# Sequence variants of a minibinder against a peptidoglycan endopeptidase

The target is a peptidoglycan endopeptidase from Sphingosinicellaceae.

Target sequence: MPRHSRHIDIARAARACVGTRCRVQGRVPGLALDCIGVAIAAAKGAGLSLSVPHDYCLSADNRDRLAAGLAGAGCLPRDGKPLAGDLALIAVAPAQHHLAVCCGDTFVHAHFGLGRVVEAPLPPEWTPAAWRFPET

Starting binder: MEHEVKATEDDDFVIARYLSDGRVFALKKTGEPTIFEAHSNPFYLTPVAIYEVFRKNGKFKIRRIQ

Structure prediction before any mutation:
């Protein structure tokens, strides 16, 4: 049987989450896990396993905590814009970061205001940081 | 440009699956029956794009209008 490339499997698994309810509790630790939950599902759909530590804390600069968590899970930062099958670490406000799965021109993420996982293009003013899923 | 989708209602949303490439949008309903909002910012309810979802020859089609 022909084998799909890894980025297609990641995108397909992330898209399977669209419409799923998420817990919208503002900036509580459960919301960070919801973002990571989409990334874990995308990885599992591509035959990958993310090692996600259970302990985490929010800080004034959430970027460093999310980046450390991605590195600890075996993800690698990449130069340039996210490509299909990458994770995107996005500054949505000066002290607020969000994690999404890049599917090409669109991104899948937990939308806390709507309480649902959505797929949508990003606002053009956002500059996401690209992270690759682990090779295995 | 317009694309064929499978469209399913789910509360205040329509779930639109593109048949061509497998994109899956959760589009928020508006007061207009064929006009839907795509949202990206997880903390704001301002849409990033507006779509029309409509029937054409017995099939559902979608196109971006803003």
């Amino acid at each position: 049987m022909p084998r799909h490339s890894r980025h297609i499997d990641i995108a397909r698994a992330a898209r399977a989450c669209v419409g799923t309810r998420c817990r919208v509790q503002g900036r509580v630790p459960g919301l960070a896990l919801d973002c990571i939950g989409v990334a874990i599902a995308a990885a599992k759909g591509a035959g990958l396993s993310l090692s996600v530590p259970h302990d985490y804390c929010l800080s004034a600069d959430n970027r460093d905590r999310l980046a450390a968590g991605l590195a600890g899970a075996g993800c690698l930062p990449r130069d340039g814009k996210p490509l299909a099958g990458d994770l995107a670490l996005i500054a949505v406000a000066p002290a607020q970061h969000h994690l999404a799965v890049c599917c090409g021109d669109t991104f899948v993420h937990a939308h806390f205001g709507l309480g649902r996982v959505v797929e949508a293009p990003l606002p053009p003013e956002w500059t996401p940081a690209a992270w690759r899923f682990p090779e295995t | 440009m317009e694309h064929e989708v499978k469209a399913t209602e789910d509360d205040d949303f329509v779930i639109a699956r593109y048949l061509s490439d497998g994109r899956v949008f959760a589009l928020k309903k508006t007061g207009e029956p064929t006009i839907f909002e795509a949202h990206s910012n997880p903390f704001y309810l301002t849409p990033v794009a507006i779509y029309e979802v409509f029937r054409k020859n017995g099939k559902f089609k979608i196109r971006r209008i803003q």

Nothing here rests on binding measurements; every structure and outcome is a computed prediction.

## The strands facing the target's Glu119–Pro123 stretch

The first variant carries A38Q. In the starting binder, our initial reference, Ala38 on strand 4 only grazes target Ala120. The mutation is predicted to enhance affinity, and the variant becomes the reference. Gln38 packs against target Ala120 and hydrogen-bonds to the backbone of target Glu119. Its longer, polar side chain seems to outweigh some packing lost at binder Phe25, Phe43 and Val48.

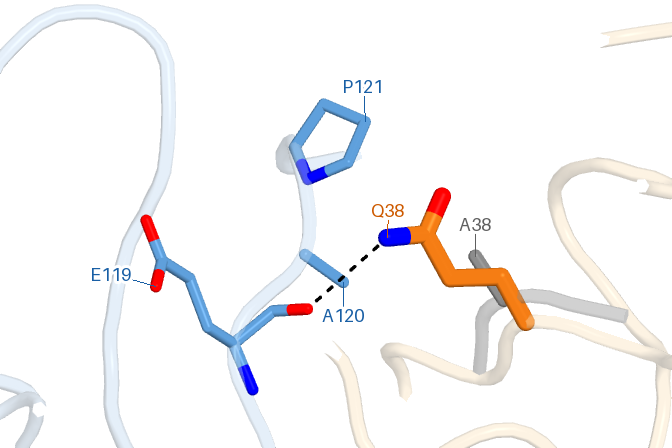
A38Q, with the old side chain in gray, the new one in orange and target Glu119, Ala120 and Pro121 in blue. Here and below, any dashes link polar atoms that lie close in one sampled model; the text follows the consensus of the predictions, so the two can differ.

V24E and N41I come together. Val24 on strand 3 touches target Arg15 and Val18 and forms a backbone hydrogen bond with Glu119; the binder's loop residue Asn41 forms one with target His111 and rests against Trp126. The pair is worth a look because it severely impairs predicted binding. No reliable complex emerges. A charge beside target Val18 or a branched residue in the loop could each be responsible.

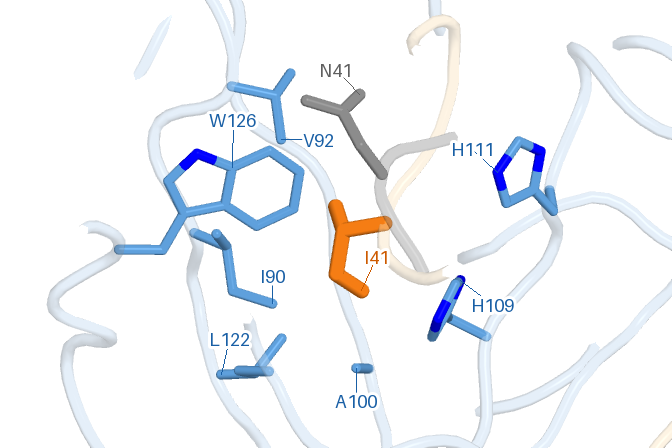
N41I among target His109, His111 and Trp126.

I15A and F25S shorten Ile15 on strand 2, which brushes target Gly19, and Phe25 on strand 3, which lies against target Glu119. With both applied, binding is expected to fall sharply. The binder has no dependable placement, perhaps because removing hydrophobic bulk loosens its sheet, though the two effects cannot be separated.

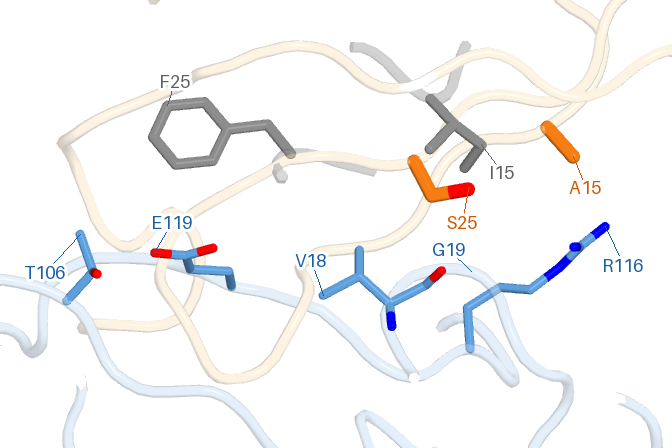
F25S and I15A overlaid on the reference pose, near target Val18, Gly19, Thr106 and Glu119.

V48F enlarges a strand 5 valine that just reaches target Ala120, Pro121 and Pro123. The prediction classes it as affinity-enhancing, and it joins A38Q in the reference. Phe48 packs against target Pro121. Aromatic rings pair well with proline, which probably explains the gain.

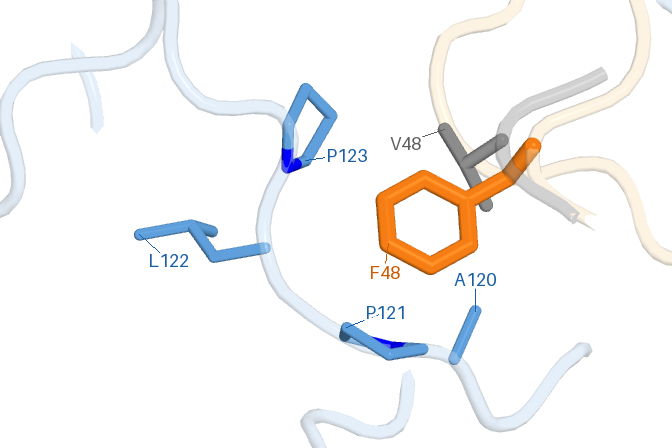
V48F beside target Ala120, Pro121, Leu122 and Pro123.

A26L replaces a strand 3 alanine in light contact with target Val18, Val117 and Val118. It merits attention because it greatly weakens modelled binding. The bound arrangement is uncertain, but leucine may lack room among the side chains that surround it in this reference.

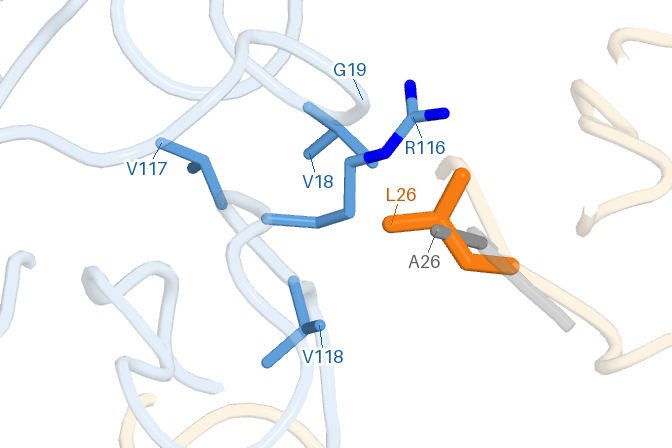
A26L overlaid on the reference pose, near target Val18, Val117 and Val118.

## The loop between strands 4 and 5

Y44K changes a loop tyrosine that only skims target Glu125. With lysine in place, predicted binding is much reduced. A salt bridge to the glutamate might seem plausible, yet no convincing complex forms. The tyrosine's slight contact does not explain so large a loss.

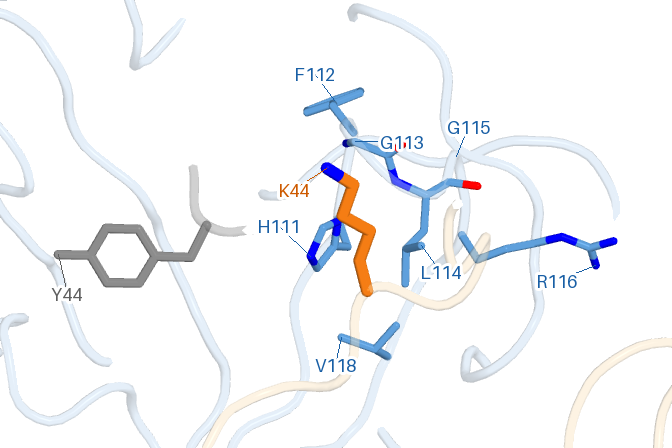
Y44K overlaid on the reference pose, with target His111 through Arg116.

P42L is paired with F48Y. Pro42 nestles against target His98, His111 and Trp126, while Phe48 covers target Pro121. The computed verdict is strongly affinity-reducing, and the new contacts cannot be assigned. Losing proline's compact, rigid ring may distort the loop, although the hydroxyl added at position 48 could also contribute.

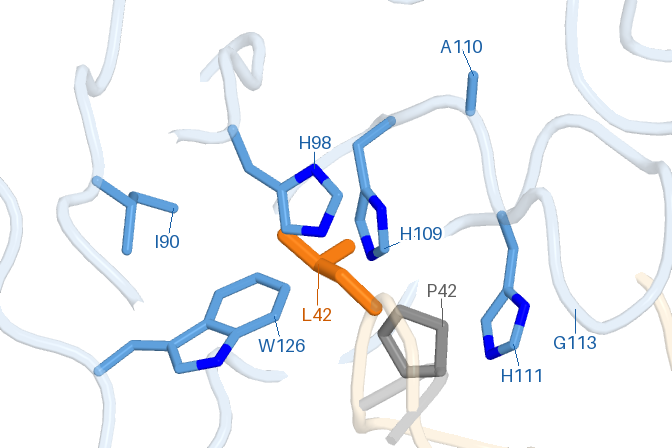
P42L overlaid on the reference pose, among target His98, His111 and Trp126.

## Strands 2 and 3 near target Arg15 and Glu119

R17K alters a strand 2 arginine in marginal contact with target Arg15. This conservative exchange is instructive because it badly impairs predicted binding. No trustworthy pose results, suggesting that positive charge alone cannot stand in for arginine here.

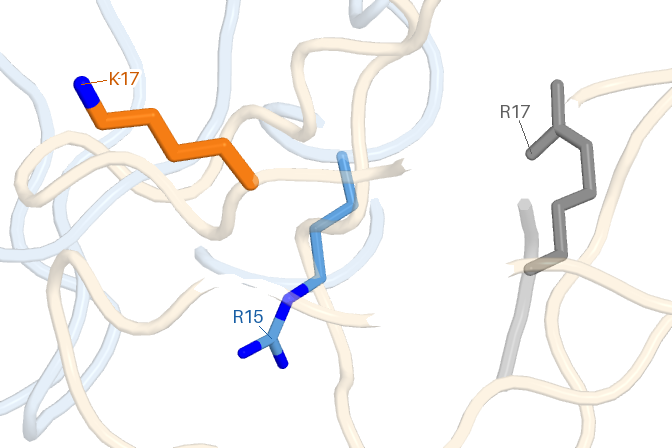
R17K overlaid on the reference pose, beside target Arg15.

R23N shortens the strand 3 arginine that rests on target Glu119. With it applied, binding is expected to be far weaker. The binder's position is unresolved; asparagine presumably lacks the reach and positive charge that suit a neighbouring glutamate.

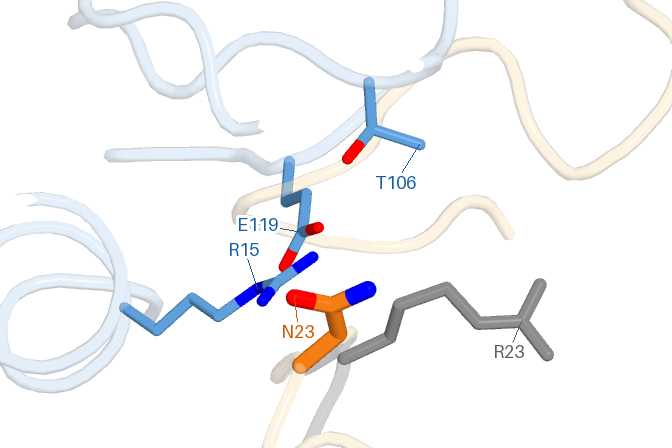
R23N overlaid on the reference pose, near target Arg15, Thr106 and Glu119.

R17N returns to the arginine at the fringe of target Arg15. It is predicted to reduce affinity greatly, again without a settled pose. Since neither lysine nor asparagine serves, arginine's length or guanidinium group may matter, though the sparse contacts do not show how.

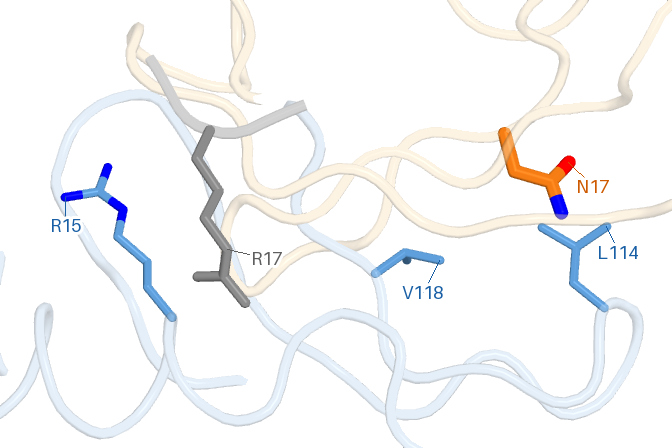
R17N overlaid on the reference pose, with target Arg15, Leu114 and Val118.

## The surface around target Leu114, Arg116 and Val118

F13H and S40T affect separate patches. Phe13 on strand 2 lies across target Leu114 and Arg116, while the binder's loop residue Ser40 hydrogen-bonds to the backbone of target Pro121 and touches Pro123. The pair deserves a look because it sharply lowers computed affinity.

Thr40 keeps serine's contacts and adds a backbone hydrogen bond to target His109, and binder Phe48 now reaches target Pro123. His13, however, retains only target Arg116. Binder Asp11 also loses its salt bridge to that arginine, and binder Gln38 its bond to target Glu119. The smaller, more polar ring at position 13 is a plausible cause, but neither mutation is tested alone.

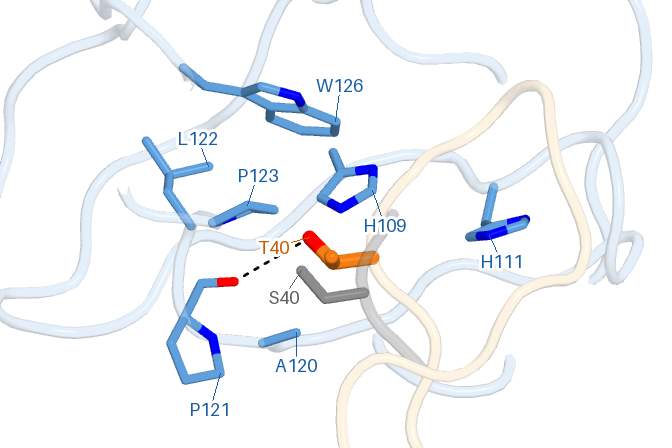
S40T among target His109, Pro121 and Pro123.

I15F and R23P replace Ile15, at the edge of target Gly19, and Arg23, against target Glu119. With both in place, predicted binding drops steeply, and no clear docking remains. Proline, like asparagine, removes the charge at position 23 and may also disrupt strand 3; the bulkier Phe15 could add crowding.

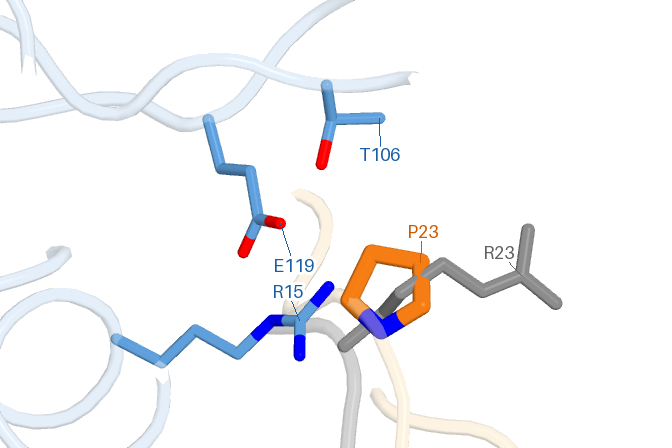
R23P near target Arg15, Thr106 and Glu119.

V24A and A26L change neighbours on one face of strand 3. Val24 contacts target Arg15, Val18 and Glu119, while Ala26 scarcely reaches target Val18, Val117 and Val118. The combination is predicted to be strongly affinity-enhancing, and both mutations enter the reference.

Ala24 gives up target Arg15 but keeps Val18 and the backbone bond to Glu119, and binder Leu26 packs against target Arg116 and Val118. Elsewhere in the binder, Ile15 gains packing with target Val18, Phe25 meets target Thr106, and Arg17 hydrogen-bonds to the backbone of target Arg15. A26L alone fares poorly in the same background, so its effect depends on position 24. The smaller alanine probably lets the sheet settle in a way that accommodates leucine. V24A alone is untested.

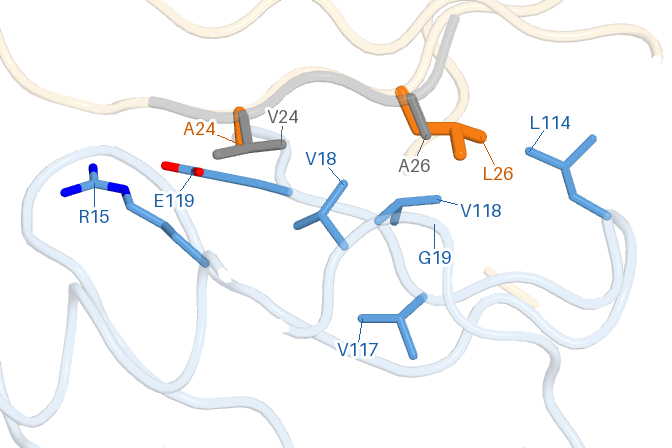
A26L and V24A facing target Arg15, Val18, Val118 and Glu119.

L26P replaces the leucine now lying against target Arg116 and Val118. It is worth examining because it severely weakens modelled binding. No reliable pose is found. Proline has less reach and no backbone amide hydrogen, so it likely costs both packing and strand geometry.

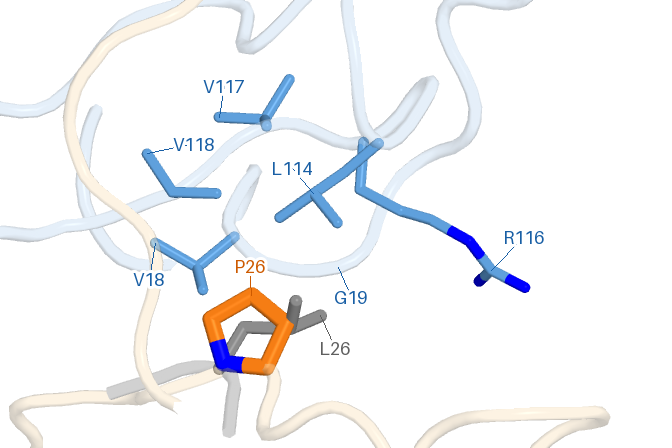
L26P near target Val18, Arg116 and Val118.

F13D puts an acid in place of the ring covering target Leu114 and Arg116. With this change, binding is expected to be greatly reduced, and the complex is poorly defined. Aspartate could in principle pair with the arginine, but this result and the histidine variant both suggest a need for nonpolar surface.

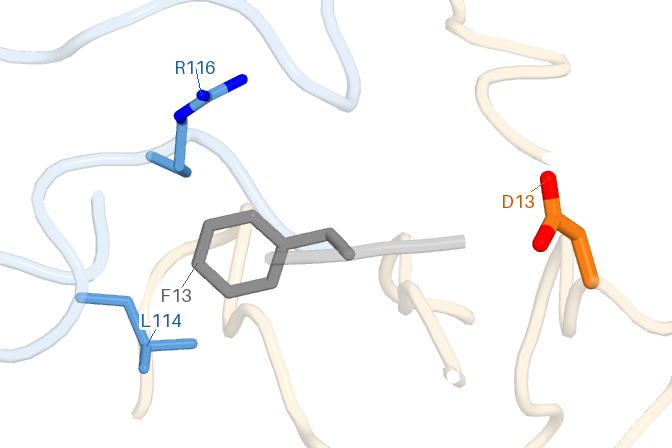
F13D overlaid on the reference pose, beside target Leu114 and Arg116.

R17E and L45F alter Arg17, now bonded to the backbone of target Arg15, and the binder's loop residue Leu45, which sits against target Gly113 and Leu114. The prediction marks the pair as strongly affinity-reducing, with no credible placement. The result fits the other losses of Arg17, although a larger ring at position 45 might also clash.

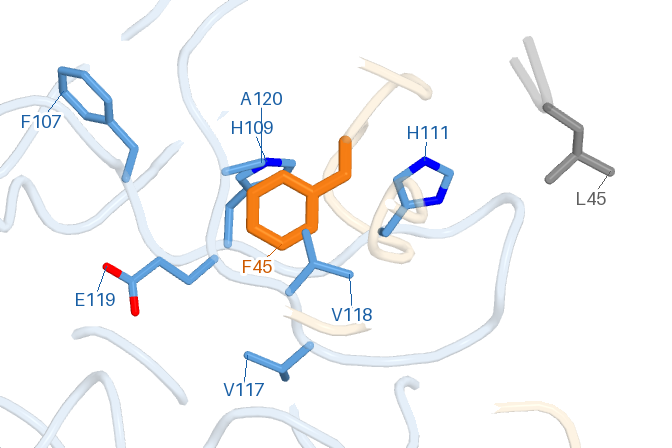
L45F overlaid on the reference pose, with target His109, His111 and Val118.

## The whole interface

The best design carries V24A, A26L, A38Q and V48F. It is predicted to bind far better than the start, through a confidently modelled interface.

Final binder: MEHEVKATEDDDFVIARYLSDGRAFLLKKTGEPTIFEQHSNPFYLTPFAIYEVFRKNGKFKIRRIQ

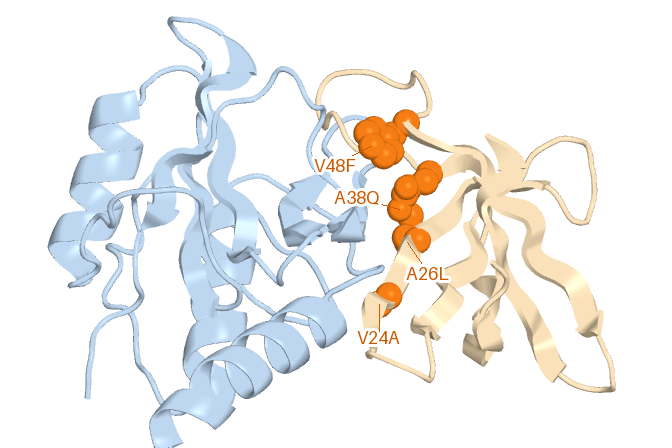
The final complex, with the target in pale blue, the binder in pale orange and the side chains that differ from the start as orange spheres.

The predictions favor a closely fitted, nonpolar sheet face: binder Phe13 over target Leu114 and Arg116, Ile15 against target Val18, Phe25 against target Thr106, and small Ala24 paired with larger Leu26 across target Val18 and Val118. They also favor glutamine at binder position 38, beside target Ala120, and phenylalanine at 48, against target Pro121.

Around this face, binder Asp10 and Asp11 form salt bridges with target Arg116, and Asp11 another with target Arg21, while arginine is preferred at binder positions 17 and 23. The binder loop from His39 to Leu45 supplies backbone hydrogen bonds and packing around target His109, His111, Phe112 and Trp126. Every variant that alters this loop fares worse, though most carry a second mutation.

The predictions argue against proline in strand 3, polar replacements for the binder's aromatic residues, and leucine at position 26 while valine remains at 24.